Designing a minibinder for a Lysobacter LprI-domain protein

The target is a lysozyme inhibitor LprI N-terminal domain-containing protein from an unclassified Lysobacter.

Target sequence: MLLPILLAAATCGLPPDSNLDSVIAFGNSTSYPLGMKTCKQLFPEHSDAYDAALKEWKAANVDKVKAGRGIIAEEGRRTGVDTIGMIRDNQIWLDERLRAAPKEQQTNSCNQLLKEIRGDGDGDPASGSNG

Starting binder sequence: MSLEEEVKEIIEELIKVIVGNPDRERDLRDMLSGKIPISEAYLAKILYNLSKYGIFVSDQEKAKELFEKFKEYLRKKQ

Computed backbone of the complex, before any changes:
């Protein structure tokens, strides 16, 4: 972090790049349940699929979520920034806007969230498995 | 460009593509101005989220580009 930025004289911030996935996984462990709750309310006919995807994601990501929790807590101690609260509030805002969105947008966003949680959102046709 | 300039540019460009969220915009502007420290964890999650969601961002491809720039910024820092 840069010396001209007041707090940058301290070497604050995320650890090496290999921990980025853990920080994101912890953030997702906060936001995914909130988003899935909203999608279950909008599309109750898909509730079983949403619940199964979230359960599988949580089981596959236990270690990353634990590691990411520690990283974000350490950043919060150093900086005083409530990153966890900011992530939660951001997801609440997204969910409020989604409830007010046109049905097609609700459908697309909930389908996208489900794909992302299943772990094939990145490896899905849009991210490179389809030319 | 310095690392400081890189992360600030990412924040400036991010503000341009978020849609109608005064709380998110305020937090990003406060980081940009130095009122609060830059939270790289918050940026990581927001950039990831906007890159993956197709709503509440005016230019999802730009958000993806900014996320890649952010990942490179983090690599340079270590």
């Amino acid at each position: 972090m840069l010396l001209p930025i007041l707090l940058a004289a301290a070497t604050c911030g995320l650890p090496p790049d290999s921990n980025l996935d853990s920080v994101i996984a912890f953030g997702n462990s906060t936001s995914y349940p909130l988003g899935m709750k909203t999608c279950k309310q909008l599309f109750p006919e898909h509730s079983d699929a949403y619940d199964a995807a979230l359960k599988e994601w949580k089981a596959a990501n236990v270690d990353k979520v634990k590691a990411g929790r520690g990283i974000i807590a350490e950043e919060g101690r150093r900086t005083g920034v409530d990153t966890i609260g900011m992530i939660r509030d951001n997801q609440i805002w997204l969910d409020e806007r989604l409830r007010a969105a046109p049905k097609e947008q609700q459908t697309n966003s909930c389908n996208q969230l489900l794909k992302e949680i299943r772990g094939d959102g990145d490896g899905d046709p849009a991210s490179g498995s389809n030319g | 460009m310095s690392l400081e300039e890189e992360v600030k540019e990412i924040i400036e460009e991010l503000i341009k593509v978020i849609v109608g969220n005064p709380d998110r915009e305020r937090d990003l502007r406060d980081m940009l101005s130095g009122k609060i420290p830059i939270s790289e964890a918050y940026l990581a999650k927001i950039l990831y989220n906007l890159s993956k969601y197709g709503i509440f961002v005016s230019d999802q491809e730009k958000a993806k580009e900014l996320f890649e720039k952010f990942k490179e910024y983090l690599r340079k820092k270590q």

Every structure and binding outcome here is a computed prediction, not an experimental measurement.

1. The first template, meaning the best design so far, is the starting binder. Its Y42, in helix 3, rests on target M86, and its K77, in helix 4, hydrogen-bonds to the backbone of target C12. What does Y42H/K77Y do? Result: The modelled interaction gets much weaker. H42 still meets M86, but Y77 finds no steady partner, the binder shifts, and its D27 leaves M86. Either edit could be responsible.

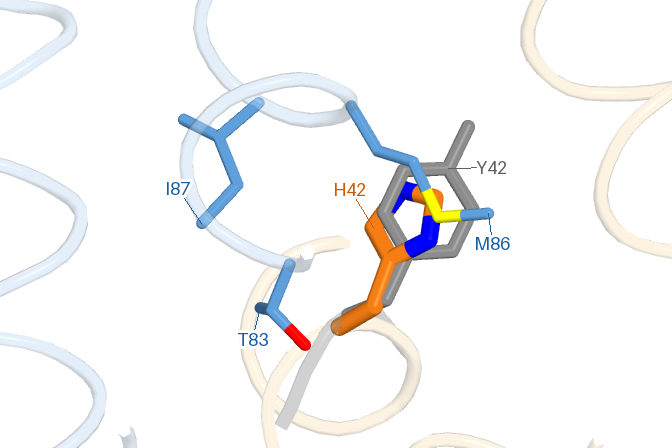
Y42H near target T83, M86 and I87, with old side chains gray, new ones orange and target residues blue, as in all close-ups. In every panel, a dashed line is a polar contact in that particular model; the discussion ignores those that don't recur across predictions.

2. What happens with Y42R alone, which trades the ring lying on target M86 for a long, positive side chain? Result: The modelled interaction weakens sharply, and the binder cannot be placed reliably. A charge may be awkward beside methionine in this template, but there are no dependable contacts to confirm that.

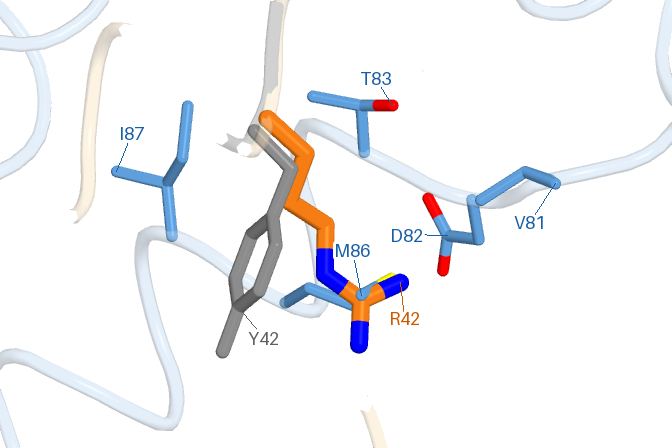
Y42R laid onto the template's pose, near target V81, D82, T83, M86 and I87.

3. Binder R24, in helix 2, hydrogen-bonds to target N90, while binder Y42 covers target M86. How does R24K/Y42D fare? Result: The modelled interaction is far weaker. K24 touches N90 without the bond, D42 stays against M86, and the pose moves, parting binder L74 from target L20. The lost bond and a carboxylate against a nonpolar surface are both plausible costs.

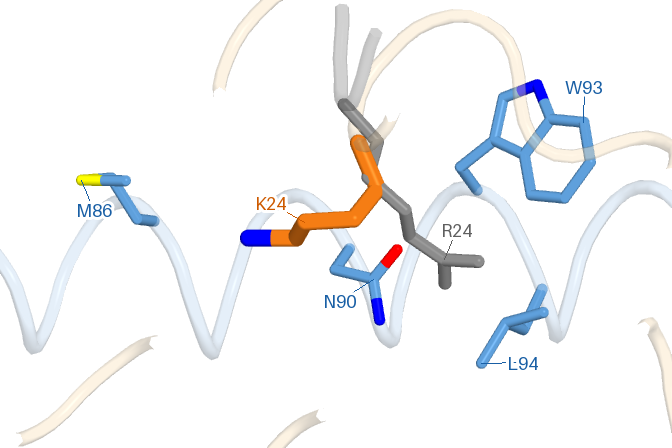
R24K near target M86, N90, W93 and L94.

4. In binder helix 3, I46 grazes target N90, and Y48 lies on target I24 and hydrogen-bonds to target E116. What follows from I46L/Y48T? Result: The modelled interaction gets weaker. L46 still grazes N90, but T48 hardly reaches I24 and makes no bond to E116. The shifted binder gains contacts with target W93, L94 and R97, while its R24 loses the bond to target N90. Threonine is probably too short to replace the ring, though the edits are not separated.

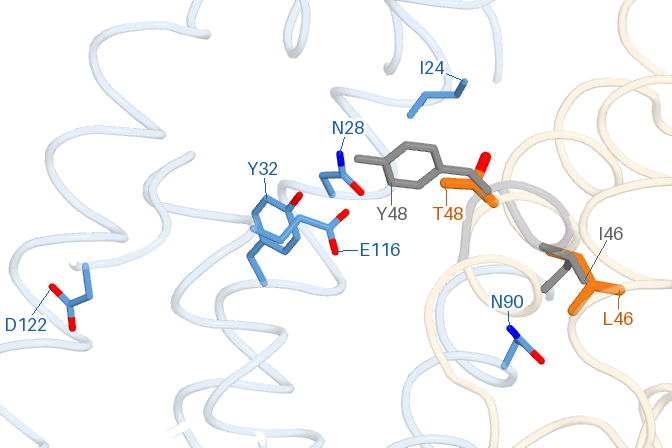
I46L/Y48T near target I24, N28, Y32, N90, E116 and D122.

5. Binder Y53 sits in the loop after helix 3, against target L113. What does Y53R change? Result: The modelled interaction gets stronger, and this mutant becomes the template. R53 keeps the L113 contact and adds a salt bridge to target E116. Arginine probably suits this spot because its carbon chain can lie on leucine while its charged tip reaches glutamate.

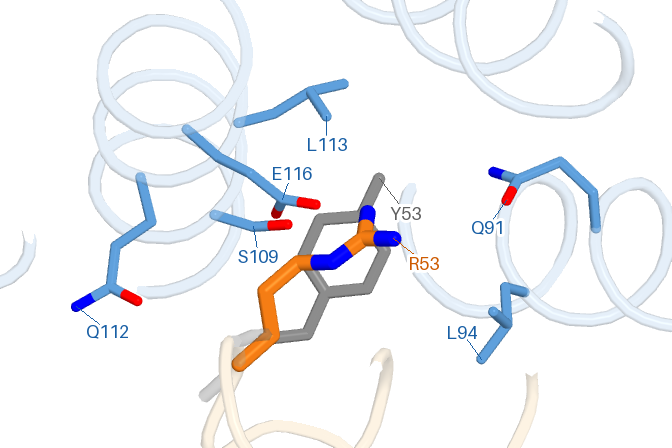
Y53R near target Q91, L94, S109, Q112, L113 and E116.

6. In binder helix 3, A41 nestles against target I72, its backbone bonded to target E75, and A44 brushes target L20, V23 and I24. What comes of A41Q/A44D? Result: The modelled interaction becomes much weaker, with no trustworthy pose. Both alanines face largely nonpolar surface, where larger polar groups would likely crowd the helix and be stripped of water. Neither edit can be blamed alone.

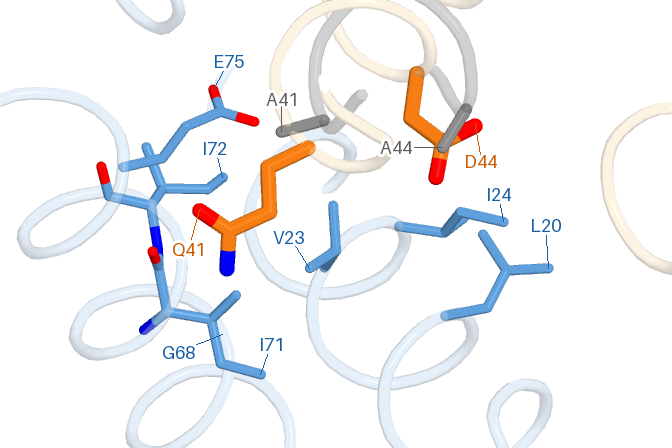
A41Q/A44D laid onto the template's pose, near target L20, V23, I24, G68, I71, I72 and E75.

7. In binder helix 2, D23 has no lasting target contact and D27 leans on target M86. How does D23Q/D27E compare? Result: The modelled interaction strengthens, and both edits enter the template. Q23 lightly touches target D89, N90 and W93, and E27 stays on M86. Binder P22 now meets W93, while binder F56 leaves it and binder Y48 loses its bond to target E116. Longer side chains may fit better here, but the contacts do not single out a cause.

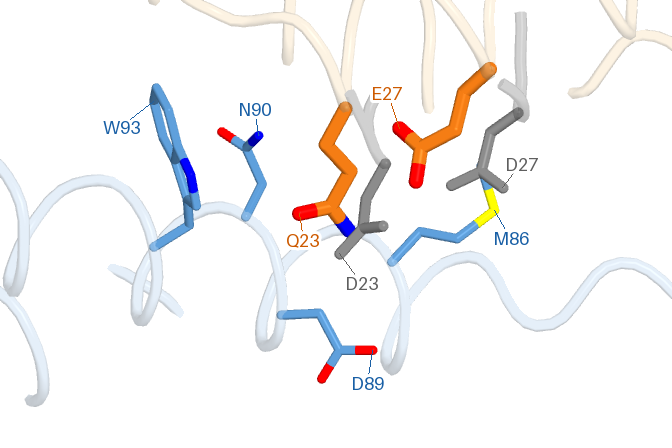
D23Q/D27E near target M86, D89, N90 and W93.

8. Binder Q23 skims target D89, N90 and W93, while V57, in a binder loop, has no steady partner. What is the effect of Q23D/V57I? Result: The modelled interaction is about the same, so the template stays. Neither new residue holds a contact, and binder F67 leaves target L20. This hints that E27 mattered more than Q23 in the previous mutant, though V57I clouds the comparison.

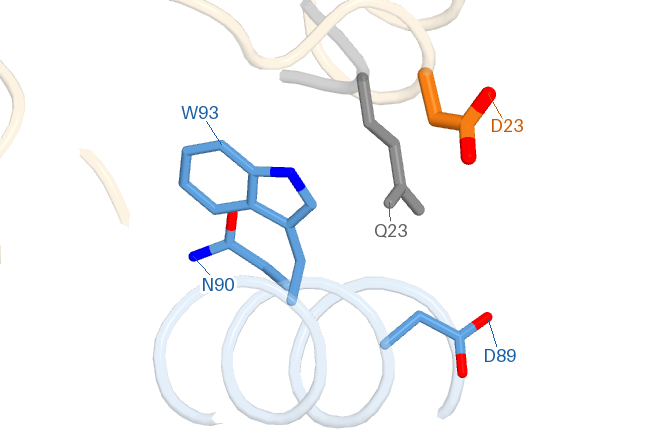
Q23D near target D89, N90 and W93.

9. In the current template, which carries Y53R/D23Q/D27E, binder Y42 touches target M86 and I87. What does Y42R do here? Result: The modelled interaction barely changes, and the edit is not kept. R42 lies on M86 but no longer on I87. The same edit was very damaging in the starting binder, so its effect depends on the rest of the design; perhaps the intervening edits steady the pose.

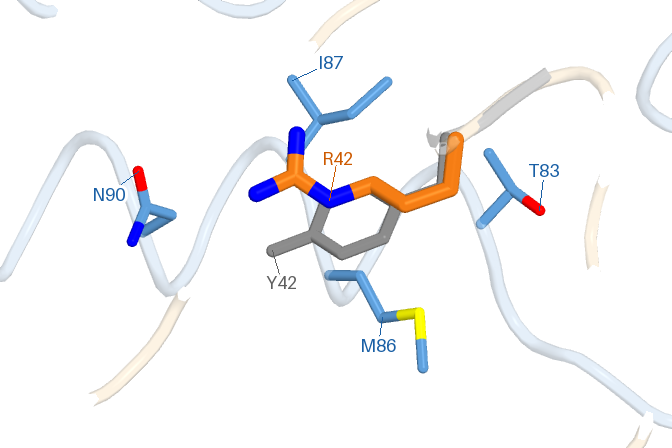
Y42R near target T83, M86, I87 and N90.

10. Binder M31, in helix 2, only just reaches target M86. What does an aromatic ring do in M31F? Result: The modelled interaction holds level, and M31 stays. F31 sits more fully against M86, but binder residues 27 and 42 already touch that methionine, so further cover may add little.

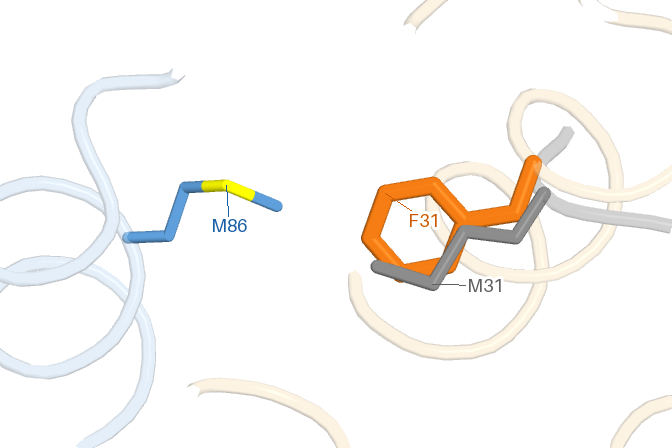
M31F beside target M86.

11. In binder helix 4, F70 brushes target L20 and R75 forms a salt bridge with target D17. How does F70H/R75E turn out? Result: The modelled interaction is much weaker. Neither new residue keeps a target contact, and the binder shifts, losing contacts with target L20, V81 and L94. Reversing the charge opposite D17 is a likely cause, although a more polar ring at 70 could also disturb the binder's own packing.

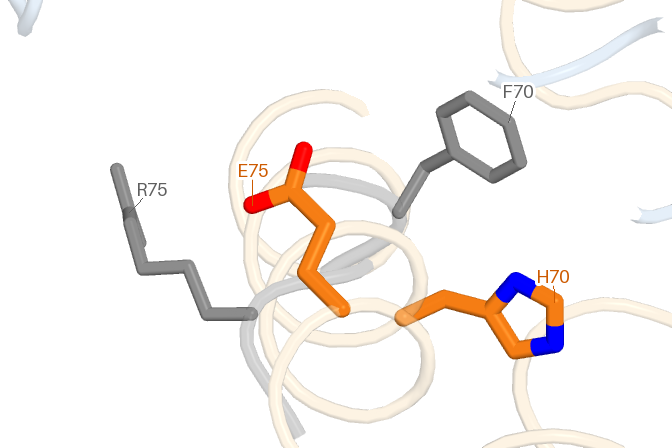
F70H/R75E with the old binder laid onto the new pose, where no target residue is near enough to draw.

12. Binder Y48 now rests on target I24 without its earlier hydrogen bond. What happens with Y48I, a smaller, purely nonpolar side chain? Result: The modelled interaction weakens, although I48 still touches I24. The contacts alone do not explain this. Together with the Y48T mutant, it suggests that the ring's breadth or reach matters.

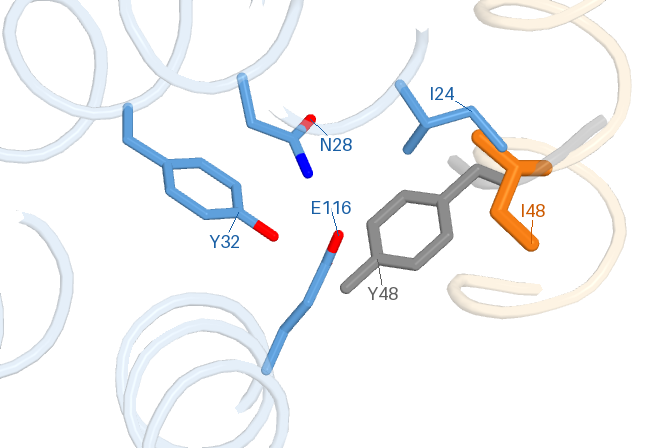
Y48I near target I24, N28, Y32 and E116.

13. Binder A41 lies against target I72, with a backbone hydrogen bond to target E75. What does A41R do beside that acidic residue? Result: The modelled interaction gets far weaker. R41 touches target V23, I71 and I72 and forms a salt bridge with E75, and binder R53 gains a bond to target S109. However, binder P37, S39 and E40 lose contacts with target T79, V81 and E75, respectively. The bulk probably pries this stretch away, costing more than the salt bridge repays.

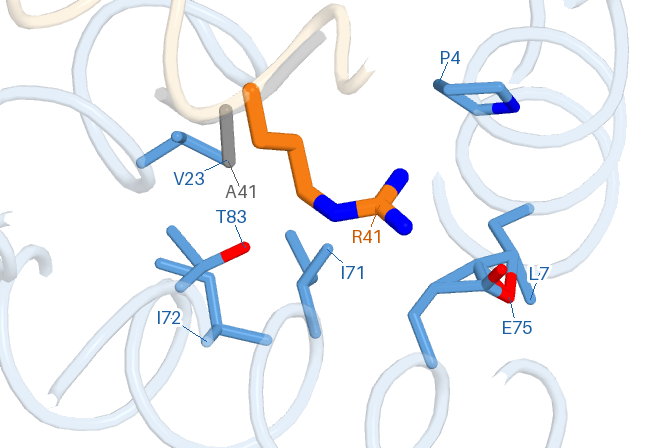
A41R near target P4, L7, V23, I71, I72, E75 and T83.

14. Binder K52, ending helix 3, touches target E116 and pairs with target D122, while binder F56, in the next loop, rests on target L94. What is the outcome of K52E/F56W? Result: The modelled interaction is essentially unchanged, and neither edit is kept. E52 loses the salt bridge and only grazes target Q112 and E116. W56 reaches target R97 as well as L94, and binder I55 meets target S109. Gains may offset losses, or the bridge may be worth little.

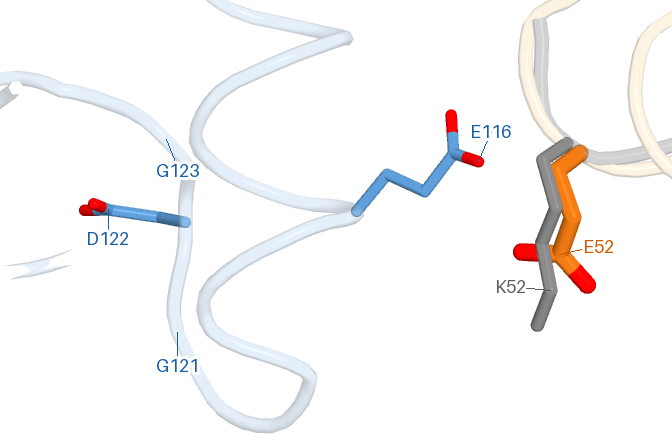
K52E near target E116, G121, D122 and G123.

15. Binder Y42 still lies on target M86 and I87. How does the smaller, nonpolar side chain of Y42L fare? Result: The modelled interaction gets stronger, and L42 joins the template. It touches M86 only, but binder Q23 now hydrogen-bonds to the side chain and backbone of target N90. Binder N21 comes off target W93, and binder K45 packs less against target N28. Leucine may suit the methionine while letting helix 2 settle closer to N90.

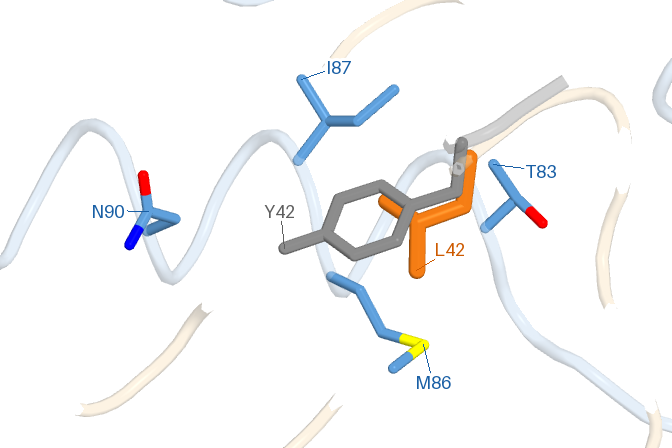
Y42L near target T83, M86, I87 and N90.

16. Binder F56 leans on target L94. What does F56W do on its own? Result: The modelled interaction stays about where it was, and F56 remains. W56 touches just L94, so the larger ring apparently finds no useful extra surface.

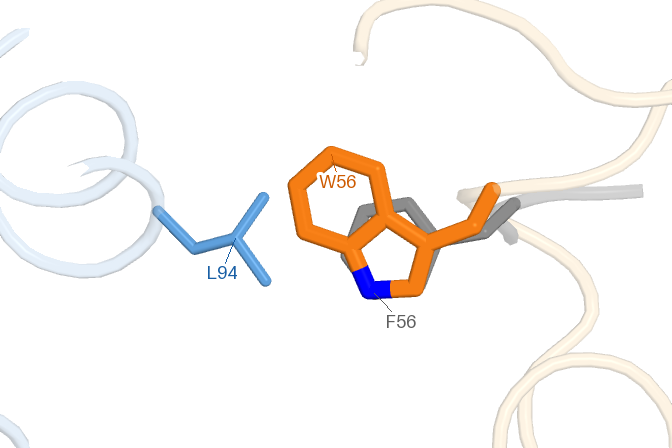
F56W beside target L94.

17. Binder I38, in the loop before helix 3, grazes target T79. What comes of shortening it with I38V? Result: There is no appreciable change in the modelled interaction, and the template keeps I38. V38 grazes T79 too, so the missing carbon seems to contribute little.

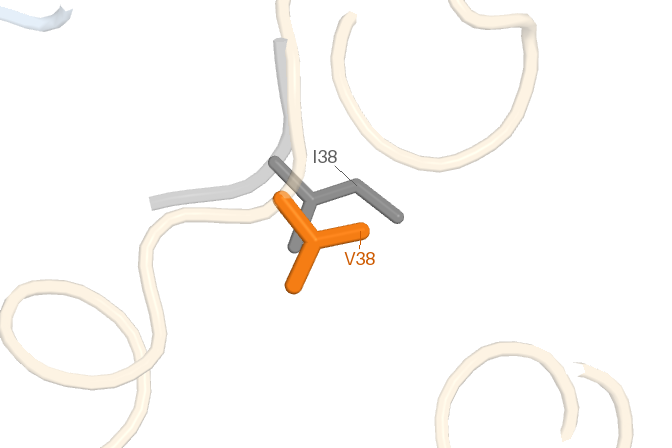
I38V, with no target residue near enough to draw.

18. Binder P22 begins helix 2 and sits against target W93. What does P22W do? Result: The modelled interaction gets weaker. W22 lies on target N90 and L94 instead, and binder Q23 loses its hydrogen bonds to N90. Binder L42 gains target T83 and binder Y48 regains its bond to target E116, evidently without making up the loss. The large ring probably displaces Q23, and proline may also help start the helix.

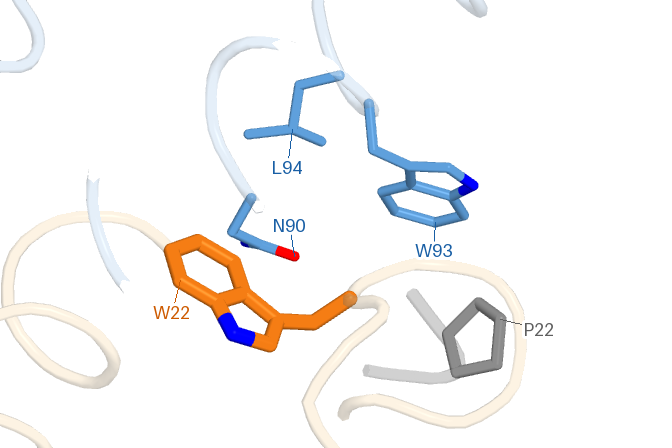
P22W with the old binder laid onto the new pose, near target N90, W93 and L94.

19. Binder K45, in helix 3, touches target G27 and I87 and hydrogen-bonds to target N28 and S31. Binder F67, in helix 4, covers target L20 and I24. How does K45Y/F67W compare? Result: The modelled interaction is weaker. Both new residues keep those partners, and Y45 also presses on N28 and S31. The pose shifts, bringing binder N21 to target W93 and binder L42 to target T83. The contacts do not account for the decline, though either larger ring might strain the fit.

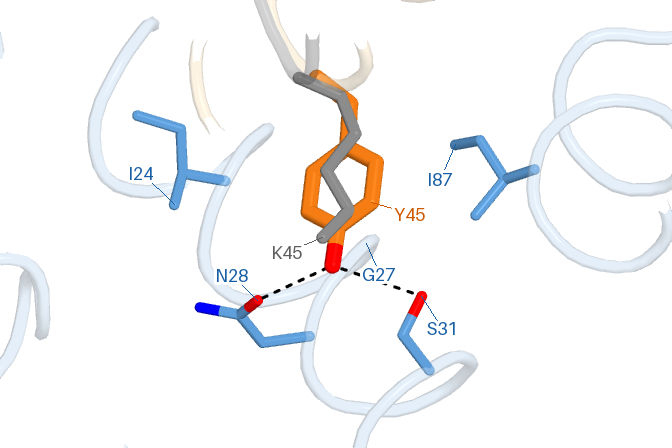
K45Y near target I24, G27, N28, S31 and I87.

The best design overall is mutant 15, which carries D23Q/D27E/Y42L/Y53R. Its modelled interaction is much stronger than the starting binder's, and its interface is predicted with confidence.

Final binder sequence: MSLEEEVKEIIEELIKVIVGNPQRERELRDMLSGKIPISEALLAKILYNLSKRGIFVSDQEKAKELFEKFKEYLRKKQ

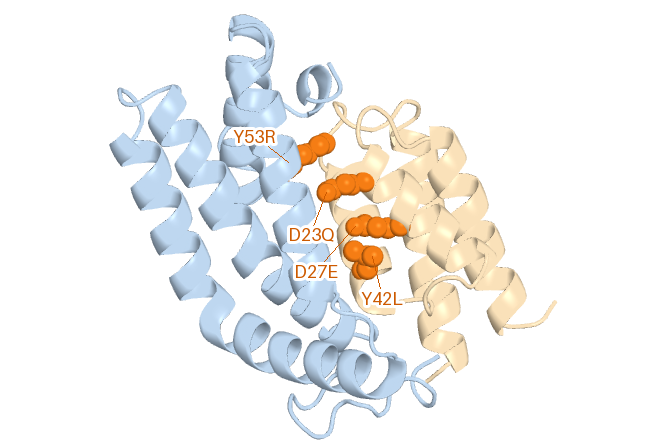
The final complex, with the target pale blue, the binder pale orange and side chains that differ from the start as orange spheres.

The predictions favor a binder that sets helix 3 closely against the target's helices. They favor small alanines at binder 41 and 44, facing target I72 and the L20/V23/I24 patch, with binder S39 and the nearby backbone bonded to target E75. Further along the binder, leucine suits 42 against target M86, lysine at 45 bonds to target N28 and S31, and tyrosine suits 48 over target I24.

Around this core, the predictions favor binder arginines at 53 and 75, opposite target E116 and D17. In helix 2 they favor P22 on target W93, Q23 bonded to target N90, and E27 on target M86. Binder F67 and L74 provide nonpolar cover for target L20.

They argue against bulk at binder 22 or 41 and smaller side chains at 48. Less certainly, since these edits came in pairs, they disfavor acids at 42, 44 or 75 and larger rings at 45 and 67 together. Larger rings at 31 or 56 bring no predicted gain, and a new contact seems to help only when the neighboring fit survives.